Engineer: The target is an archaeal DUF504 domain-containing protein: MKNPKTARDTLLKIFWVMGSLSDVIIEILHRGAPGDVKRIRGEDIRRVGKHWLETYSSSDIPYHRVLRIYYKGKLVFSRLKDDIVVDINELLRKDSEDP

The starting antibody Fv is: VH: EVQLVESGGGLVQPGGSLRLSCAASGFDFSISYMNWVRQAPGKGLEWVGEIAAMLDGGTTHYAESVKGRFTISRDDSKNSLYLQMNSLKTEDTAVYYCARPGSGITYIGGQIVYTPPWGQGTTVTVSS VL: DIVMTQTPLSLSVTPGQPASISCKSSQSLVDSDGRIYLNWVLQKPGQSPQRLIYEASKRDSGVPDRFSGSGSGTDFTLKISRVEAEDVGVYYCMQILKGMTFGQGTKLEIK

A model of the two together, with the target as the first chain:
């Protein structure tokens, strides 16, 4: 299963096809949270910047801290080698054609 | 099954050295911040130090009581945490635990991800 | 260095009665993300410590609802609505904002 190479490219691809990140959940490395992971809703992302995710509610997030990205509950990006990811291109094709 | 297993404790003279290990299994060790915590006989819990996940640069921080004498390291390929203890003092006598700041159960992506409880500890005795 | 101060250091409680433990930190434990970096930990006799409460008020899985945590900023409270025999042990508040520092512990015993 092919994955986008970067978290940034995954988010930009979703945004370009769907016009929003409202169906996205991002898991980031965050010391002290349960399991050292914090969940960010796509609605909290102000901008997918060149070096950082900019958020409305907290500090900017460097892309290396992005562990996982979910689109409509499906895992489409992961830094963890044991994860099984779904091809984001296939999911986006269905959603852009299917109403 | 999620586990943390400490080892390497023993009896050592003041001024001596000892290396502790913590073997981790059942969770994503490579993204975990790892800590050493100790408990002297009849005393409360005392933080020893922390090593960050390698994704955050693997930086270390220590309690003042151990700075310059103790070194924390990790080997993510072996899911292992280490504590090198040099220039040991009688005040270092304790049970040593490895732990995570965020130990407990959490949801990640709709799945339950278990963080390990604290390990059972390994005993270090520094005595003449 | 964040100092954690617990009161009382010892409790002796009749079974079925409530218990309350206070914890104060030398600095706010609320970070810029709005989360509260305060845990409550129980060490039962002869056992390793186990977490009861995280983020000041959230119970870990399997922790009975008679345990409740409250507070924000620098002042925190753990309450046990009806103490049972299996609740004996030493309770610690623990901050995880900067390192992992602990209160002195509160020993809970049954009368």
């Amino acid at each position: 299963m092919k994955n986008p190479k970067t978290a940034r490219d995954t988010l930009l691809k979703i945004f370009w096809v769907m016009g929003s990140l409202s169906d996205v959940i991002i898991e980031i490395l965050h010391r002290g949270a349960p399991g050292d992971v914090k969940r960010i809703r796509g609605e909290d992302i102000r901008r997918v910047g060149k070096h950082w995710l900019e958020t409305y509610s907290s500090s900017d997030i460097p892309y290396h801290r992005v562990l996982r990205i979910y689109y409509k509950g499906k895992l489409v990006f992961s830094r963890l080698k044991d994860d099984i990811v779904v091809d984001i291109n296939e999911l986006l094709r269905k959603d852009s054609e299917d109403p | 099954e999620v586990q943390l297993v400490e080892s390497g404790g023993g009896l050592v003279q003041p001024g001596g050295s000892l290396r502790l290990s913590c073997a981790a299994s059942g969770f994503d060790f490579s993204i975990s911040y790892m800590n050493w915590v100790r408990q002297a006989p009849g005393k409360g819990l005392e933080w020893v130090g922390e090593i960050a996940a390698m994704l955050d640069g693997g930086t270390t921080h220590y309690a003042e009581s151990v700075k310059g004498r103790f070194t924390i390291s990790r080997d993510d390929s072996k899911n292992s945490l280490y504590l090198q203890m040099n220039s040991l003092k009688t005040e270092d006598t304790a049970v040593y635990y490895c732990a995570r700041p965020g130990s407990g159960i959490t949801y990640i992506g709709g799945q339950i991800v278990y963080t390990p409880p604290w390990g059972q500890g390994t005993t270090v005795t520094v005595s003449s | 260095d964040i100092v954690m101060t617990q009161t009382p250091l010892s409790l002796s409680v009749t079974p079925g009665q409530p218990a309350s433990i206070s914890c104060k930190s030398s600095q706010s434990l609320v970070d810029s993300d709005g989360r509260i970096y305060l845990n409550w930990v129980l060490q039962k006799p002869g056992q390793s410590p186990q977490r009861l409460i995280y983020e000041a008020s959230k119970r870990d899985s399997g922790v009975p609802d008679r345990f409740s945590g409250s507070g924000s900023g620098t002042d925190f409270t753990l309450k046990i609505s009806r103490v049972e025999a299996e609740d004996v042990g030493v309770y610690y508040c623990m901050q995880i904002l900067k390192g992992m520092t602990f209160g002195q512990g509160t020993k809970l015993e049954i009368k």

All structures and outcomes here are computed predictions, not measurements.

Numbering each chain sequentially, heavy-chain Ile31 touches target Leu67, and heavy-chain Leu55 touches target Leu29, His64 and Arg79. Is binding diminished with Ile31His plus Leu55Phe?

Analyst: Yes, predicted binding is greatly diminished. No reliable pose emerges, so neither mutation can be singled out.

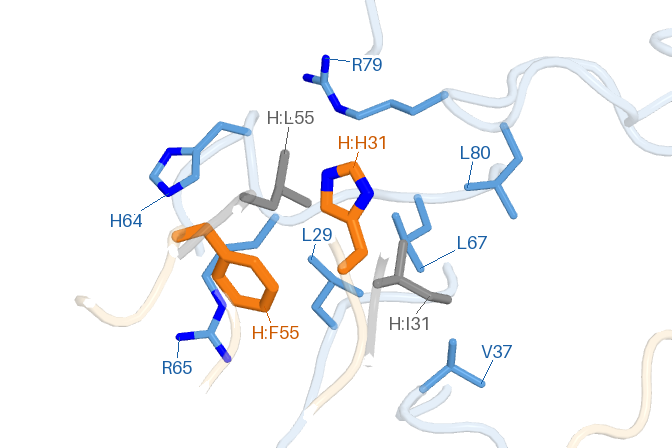
Heavy-chain Ile31His and Leu55Phe near target Leu29, His64 and Leu67, with old side chains gray, new ones orange and target residues blue. These views use one predicted model apiece and draw its polar contacts as dashes; the text goes by what most predictions agree on, which may be fewer bonds.

Engineer: Heavy-chain Tyr33 lies against target Arg31. Is the Tyr33Gln candidate a stronger binder?

Analyst: No, it's predicted to be far weaker, with no dependable pose. An aromatic ring offers arginine a broad, electron-rich face that glutamine probably cannot replace.

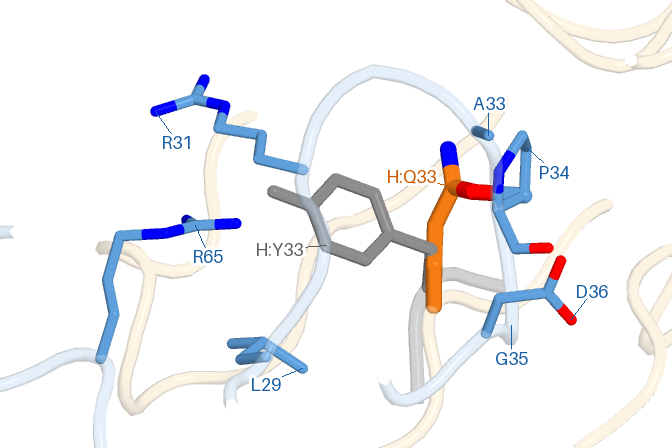
Heavy-chain Tyr33Gln with target Arg31 and Asp36.

Engineer: Heavy-chain Asp56 touches target Leu29 and forms a salt bridge with Arg65. Light-chain Leu97 hydrogen-bonds through its backbone to target Arg31. How would binding shift with Asp56Asn and Leu97Asn?

Analyst: It would likely weaken sharply. The new contacts are uncertain. Losing the negative charge beside target Arg65 is a plausible cause, though the light-chain mutation may contribute.

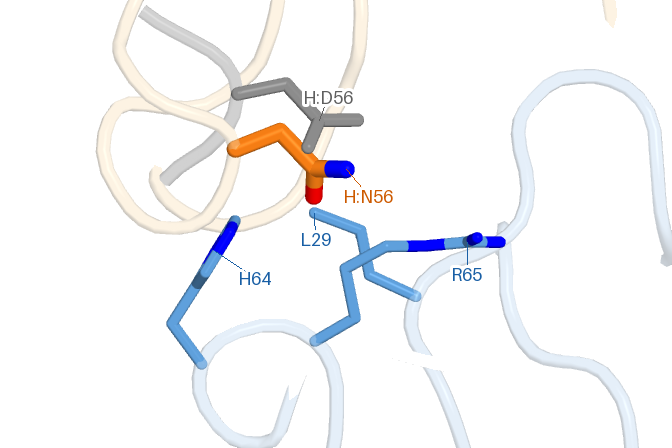
Heavy-chain Asp56Asn with target Leu29, His64 and Arg65.

Engineer: Heavy-chain Asp28 grazes target Arg68 and Leu80. I'm thinking about Asp28Tyr, with heavy-chain Leu55Trp at the contact with target Leu29, His64 and Arg79. Worth it?

Analyst: Probably not; binding is predicted to fall steeply, leaving no convincing pose. Tryptophan may be too bulky here, but its effect isn't isolated.

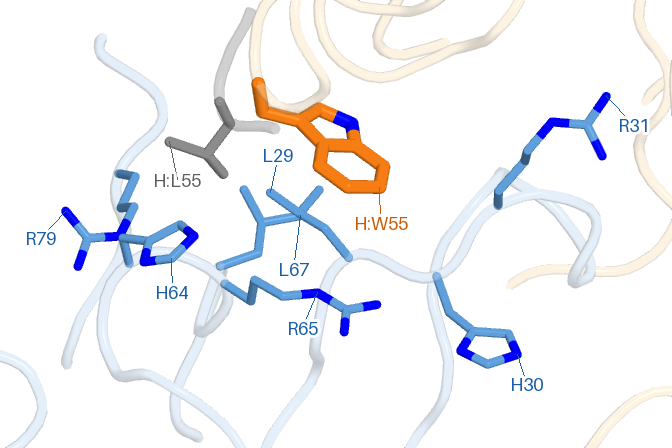
Heavy-chain Leu55Trp with target Leu29, His64 and Arg79.

Engineer: Take that same leucine and its three contacts alone. Is binding diminished in the heavy-chain Leu55Pro candidate?

Analyst: Yes, the prediction is diminished binding, with the placement unclear. Proline has less reach and restricts the backbone, so leucine's shape may matter as well as its hydrophobicity.

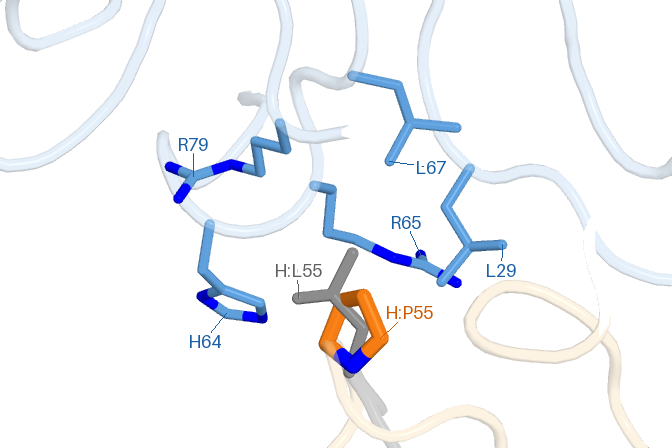
Heavy-chain Leu55Pro with target Leu29, His64 and Arg79.

Engineer: Heavy-chain Tyr33 meets target Arg31, while light-chain framework Tyr54 rests on target Pro34. Does Tyr33Arg with Tyr54Trp make a stronger binder?

Analyst: No, it's predicted to be much weaker, without a trustworthy pose. The new arginine could repel target Arg31, and tryptophan could crowd target Pro34.

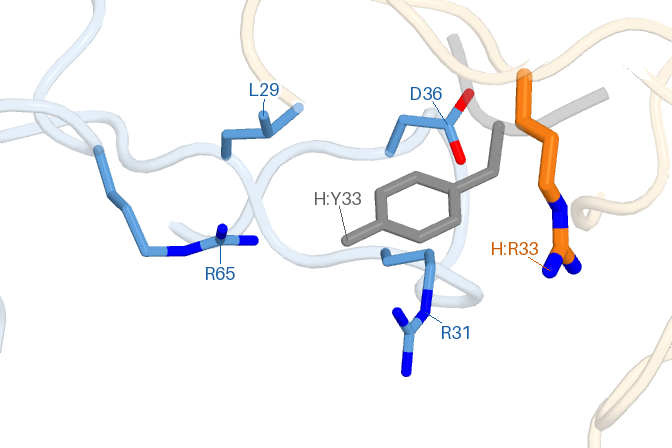
Heavy-chain Tyr33Arg with target Arg31 and Asp36.

Engineer: Light-chain Asp33 touches and hydrogen-bonds to target His30. How would binding shift with Asp33Gly there, plus heavy-chain Tyr33Glu opposite target Arg31?

Analyst: It would likely weaken greatly, and the pose is unresolved. A complementary charge may be no substitute for the ring, although glycine also removes a hydrogen-bonding side chain.

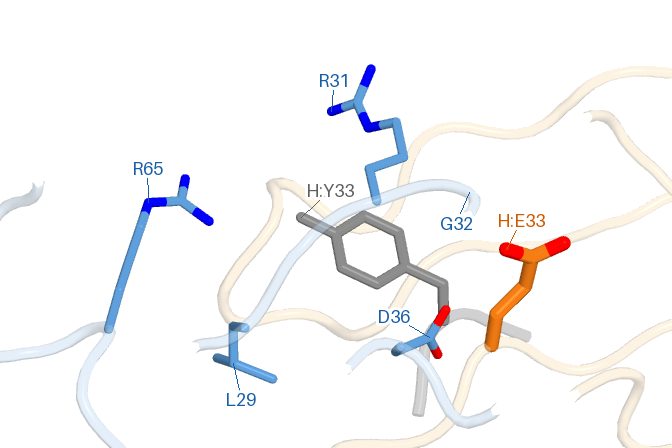
Heavy-chain Tyr33Glu with target Arg31 and Asp36.

Engineer: Heavy-chain Leu55 contacts target Leu29, His64 and Arg79, and light-chain Leu97's backbone bonds to target Arg31. Are Leu55Tyr and Leu97Phe worth it?

Analyst: Probably not; a large loss of binding is predicted, with no reliable contacts. Every aromatic at heavy-chain 55 accompanies a large loss, suggesting poor fit, though each comes with another mutation.

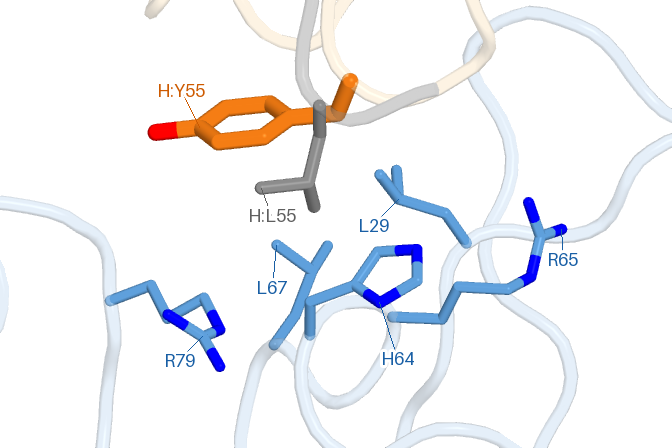
Heavy-chain Leu55Tyr with target Leu29, His64 and Arg79.

Engineer: Heavy-chain Arg100, in CDR-H3, forms a salt bridge with target Asp36 and a hydrogen bond to target Gly35's backbone. Is binding diminished with Arg100His?

Analyst: Yes, predicted binding is diminished, and the pose is uncertain. Histidine is shorter and mostly neutral, so it probably reproduces neither interaction.

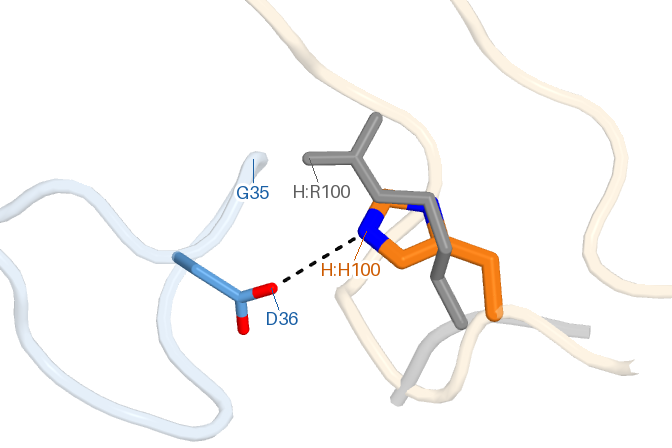
Heavy-chain Arg100His with target Gly35 and Asp36.

Engineer: Heavy-chain Ala53, in CDR-H2, just brushes target Leu29. Is the Ala53Pro candidate a stronger binder?

Analyst: Yes, it's predicted to be stronger and becomes the parent sequence. Proline settles against target Leu29, while heavy-chain Leu55 loses that contact and heavy-chain Arg100 loses its salt bridge. The ring plausibly adds nonpolar surface and steadies the loop.

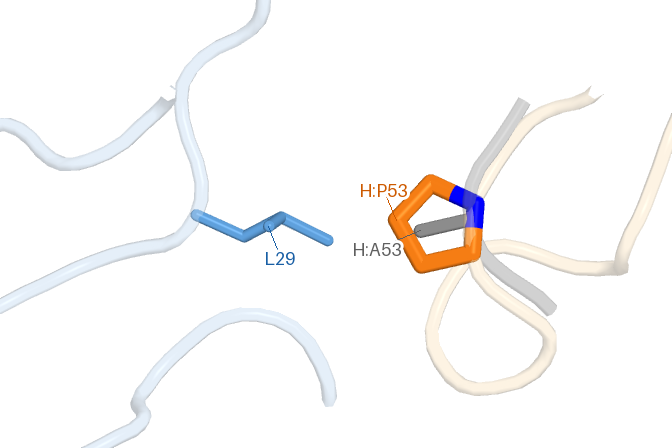
Heavy-chain Ala53Pro with target Leu29.

Engineer: Heavy-chain Ile108 now rests on target Gly35 and Val37, and light-chain Gly99's backbone hydrogen-bonds to target Arg31. How would binding shift with Ile108Ser and Gly99Leu?

Analyst: It would probably strengthen, and on that prediction both enter the parent sequence. The serine only skims target Arg68. The leucine keeps the backbone bond to target Arg31, while light-chain Leu97 loses its own. These contacts don't explain the gain or assign it to either mutation.

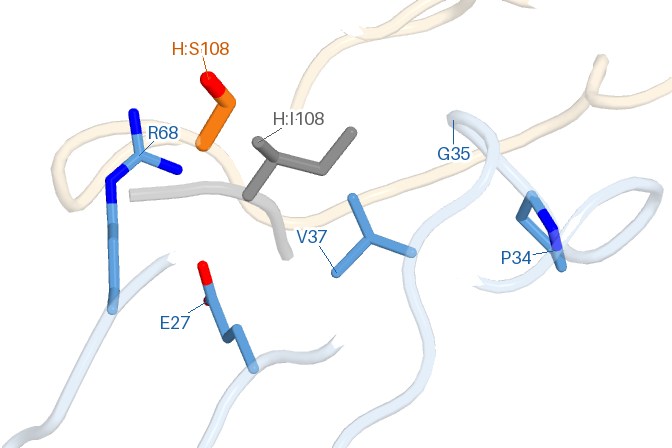
Heavy-chain Ile108Ser with target Gly35, Val37 and Arg68.

Engineer: Heavy-chain Pro101 lies against target Arg31 and Gly32, and light-chain Leu99 has that backbone bond. I'm thinking about Pro101Ile with Leu99Tyr. Worth it?

Analyst: Not for binding; no change is expected, so the parent sequence stays. Isoleucine still touches target Arg31, and tyrosine keeps the backbone bond, which apparently accommodates very different side chains.

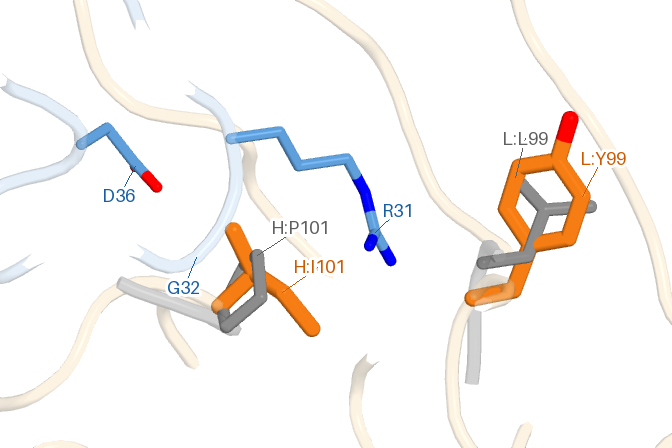
Heavy-chain Pro101Ile and light-chain Leu99Tyr with target Arg31, Gly32 and Asp36.

Engineer: Heavy-chain Ile105 grazes target Pro34, and light-chain Met100 grazes target Arg31. Is binding diminished with Ile105Tyr and Met100Phe?

Analyst: No, it's predicted to be about the same, and neither is kept. Both rings make only glancing contact, which may be why they matter little.

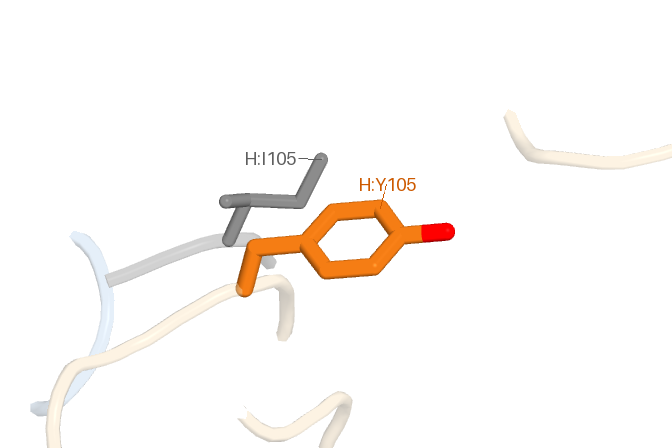
Heavy-chain Ile105Tyr, with no target residue near enough to draw.

Engineer: Heavy-chain Gly57 has no consistent target contact. Is the Gly57Phe candidate a stronger binder?

Analyst: No, it's predicted to bind about as well, so the parent sequence stands. The ring reaches target His64, but heavy-chain Asp56 trades its salt bridge with target Arg65 for packing, and heavy-chain Pro101 loses its packing against target Arg31. Gains and losses may cancel.

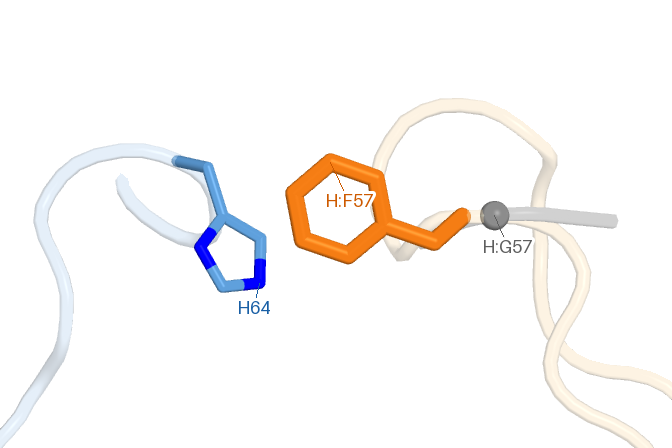
Heavy-chain Gly57Phe with target His64.

Engineer: Light-chain Asp33 now hydrogen-bonds to target His30 and touches Lys38. How would binding shift with Asp33Phe?

Analyst: It would likely weaken, so aspartate stays. Phenylalanine contacts both target residues in the model but loses the hydrogen bond. This histidine and lysine patch seems to prefer a polar, acidic partner.

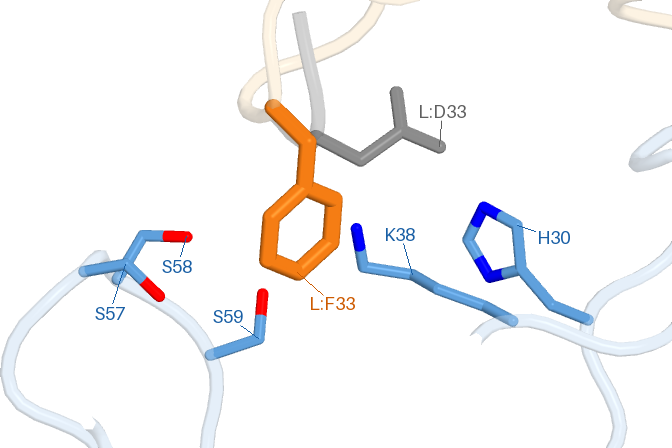
Light-chain Asp33Phe with target His30 and Lys38.

Engineer: Neither heavy-chain Gly57 nor heavy-chain Pro116 touches the target consistently. Is Gly57Phe together with Pro116Ala worth it?

Analyst: Probably, yes. A gain in binding is predicted, and both join the parent sequence. Phenylalanine again meets target His64, while alanine makes no lasting contact. In CDR-H3, Ser103 gains a backbone hydrogen bond with target Gly35, Ile105 settles onto target Pro34 and Gly35, and Thr106 leaves target Pro34. Since Gly57Phe alone is neutral, Pro116Ala appears to matter, by itself or in combination, perhaps by letting the loop rearrange.

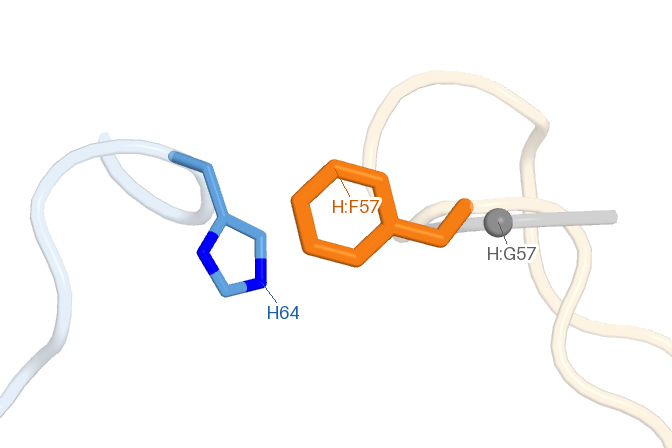
Heavy-chain Gly57Phe beside target His64.

Engineer: Heavy-chain Tyr33 now touches target Arg31 and Asp36, with a backbone hydrogen bond to the latter. Light-chain Leu97 only brushes target Arg31. Is binding diminished with Tyr33Leu and Leu97Phe?

Analyst: Yes, predicted binding drops greatly, with no credible pose, and neither is kept. Hydrophobicity alone may not replace the tyrosine ring, though Leu97Phe could share the blame.

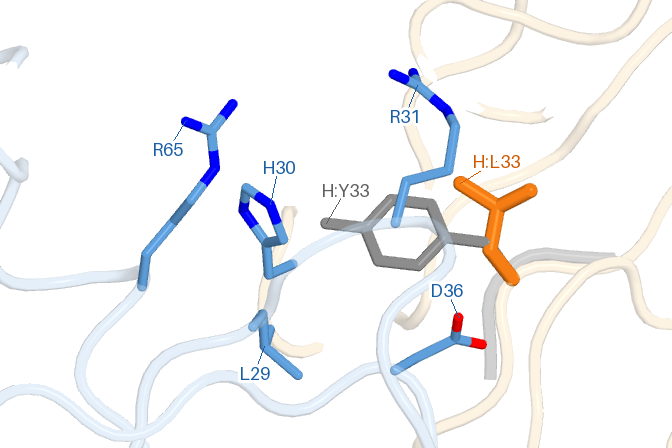
Heavy-chain Tyr33Leu, overlaid on the parent sequence's pose, with target Arg31 and Asp36.

Engineer: Heavy-chain Pro101 contacts target Arg31 and Gly32, while light-chain Val30 has no stable target contact. Does Pro101Ala with Val30Leu make a stronger binder?

Analyst: No, it's expected to bind about as well, so the parent sequence stays. Alanine only skims those two residues, and leucine makes no lasting contact. The proline's packing seems dispensable.

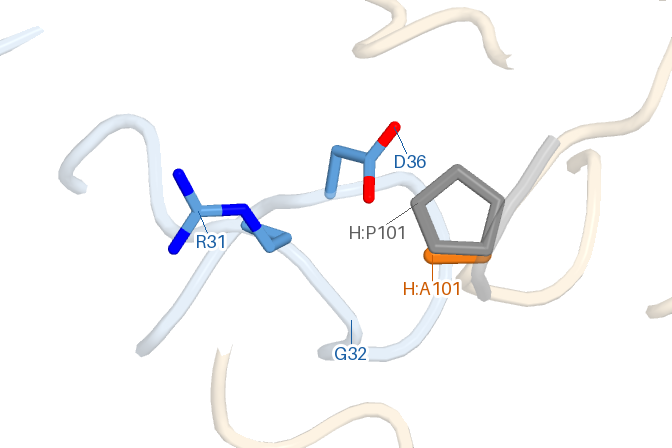
Heavy-chain Pro101Ala with target Arg31, Gly32 and Asp36.

Engineer: Which candidate is best overall?

Analyst: The one with heavy-chain Ala53Pro, Gly57Phe, Ile108Ser and Pro116Ala, plus light-chain Gly99Leu. Its predicted binding is far better than the starting design's, with moderate confidence in the interface.

Its sequence is: VH: EVQLVESGGGLVQPGGSLRLSCAASGFDFSISYMNWVRQAPGKGLEWVGEIAPMLDFGTTHYAESVKGRFTISRDDSKNSLYLQMNSLKTEDTAVYYCARPGSGITYSGGQIVYTAPWGQGTTVTVSS VL: DIVMTQTPLSLSVTPGQPASISCKSSQSLVDSDGRIYLNWVLQKPGQSPQRLIYEASKRDSGVPDRFSGSGSGTDFTLKISRVEAEDVGVYYCMQILKLMTFGQGTKLEIK

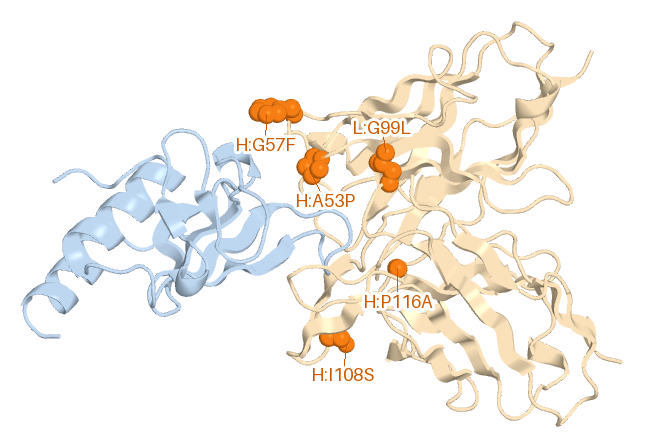
The whole final complex, with the target pale blue, the binder pale orange and side chains that differ from the start as orange spheres.

Engineer: What does this target want from a binder?

Analyst: The predictions favor surrounding the target loop from His30 to Asp36. Target Arg31 takes an aromatic ring and a negative charge, from heavy-chain Tyr33 and Glu50, while target Asp36 pairs with the long, positive heavy-chain Arg100. Heavy-chain Ile105 and Tyr114 and light-chain Tyr37 and Ile96 cover the small residues between them, and heavy-chain Ser103 adds a backbone bond.

On one flank, they favor nonpolar heavy-chain side chains: Pro53 against target Leu29, Ile31 against target Leu67 and Leu80, and Leu55 along target Arg79. Heavy-chain Phe57 meets target His64, but the gain appears only with heavy-chain Ala116. On the other flank, they favor acidic light-chain Asp31 and Asp33 near target His30 and Lys38.

Heavy-chain 101 and light-chain 99 appear tolerant. The predictions disfavor replacing heavy-chain Tyr33, or placing proline at heavy-chain 55, histidine at heavy-chain 100 or phenylalanine at light-chain 33. Aromatics at heavy-chain 55, neutralizing heavy-chain Asp56 and replacing light-chain Leu97 also look risky, though that evidence comes only from paired mutations.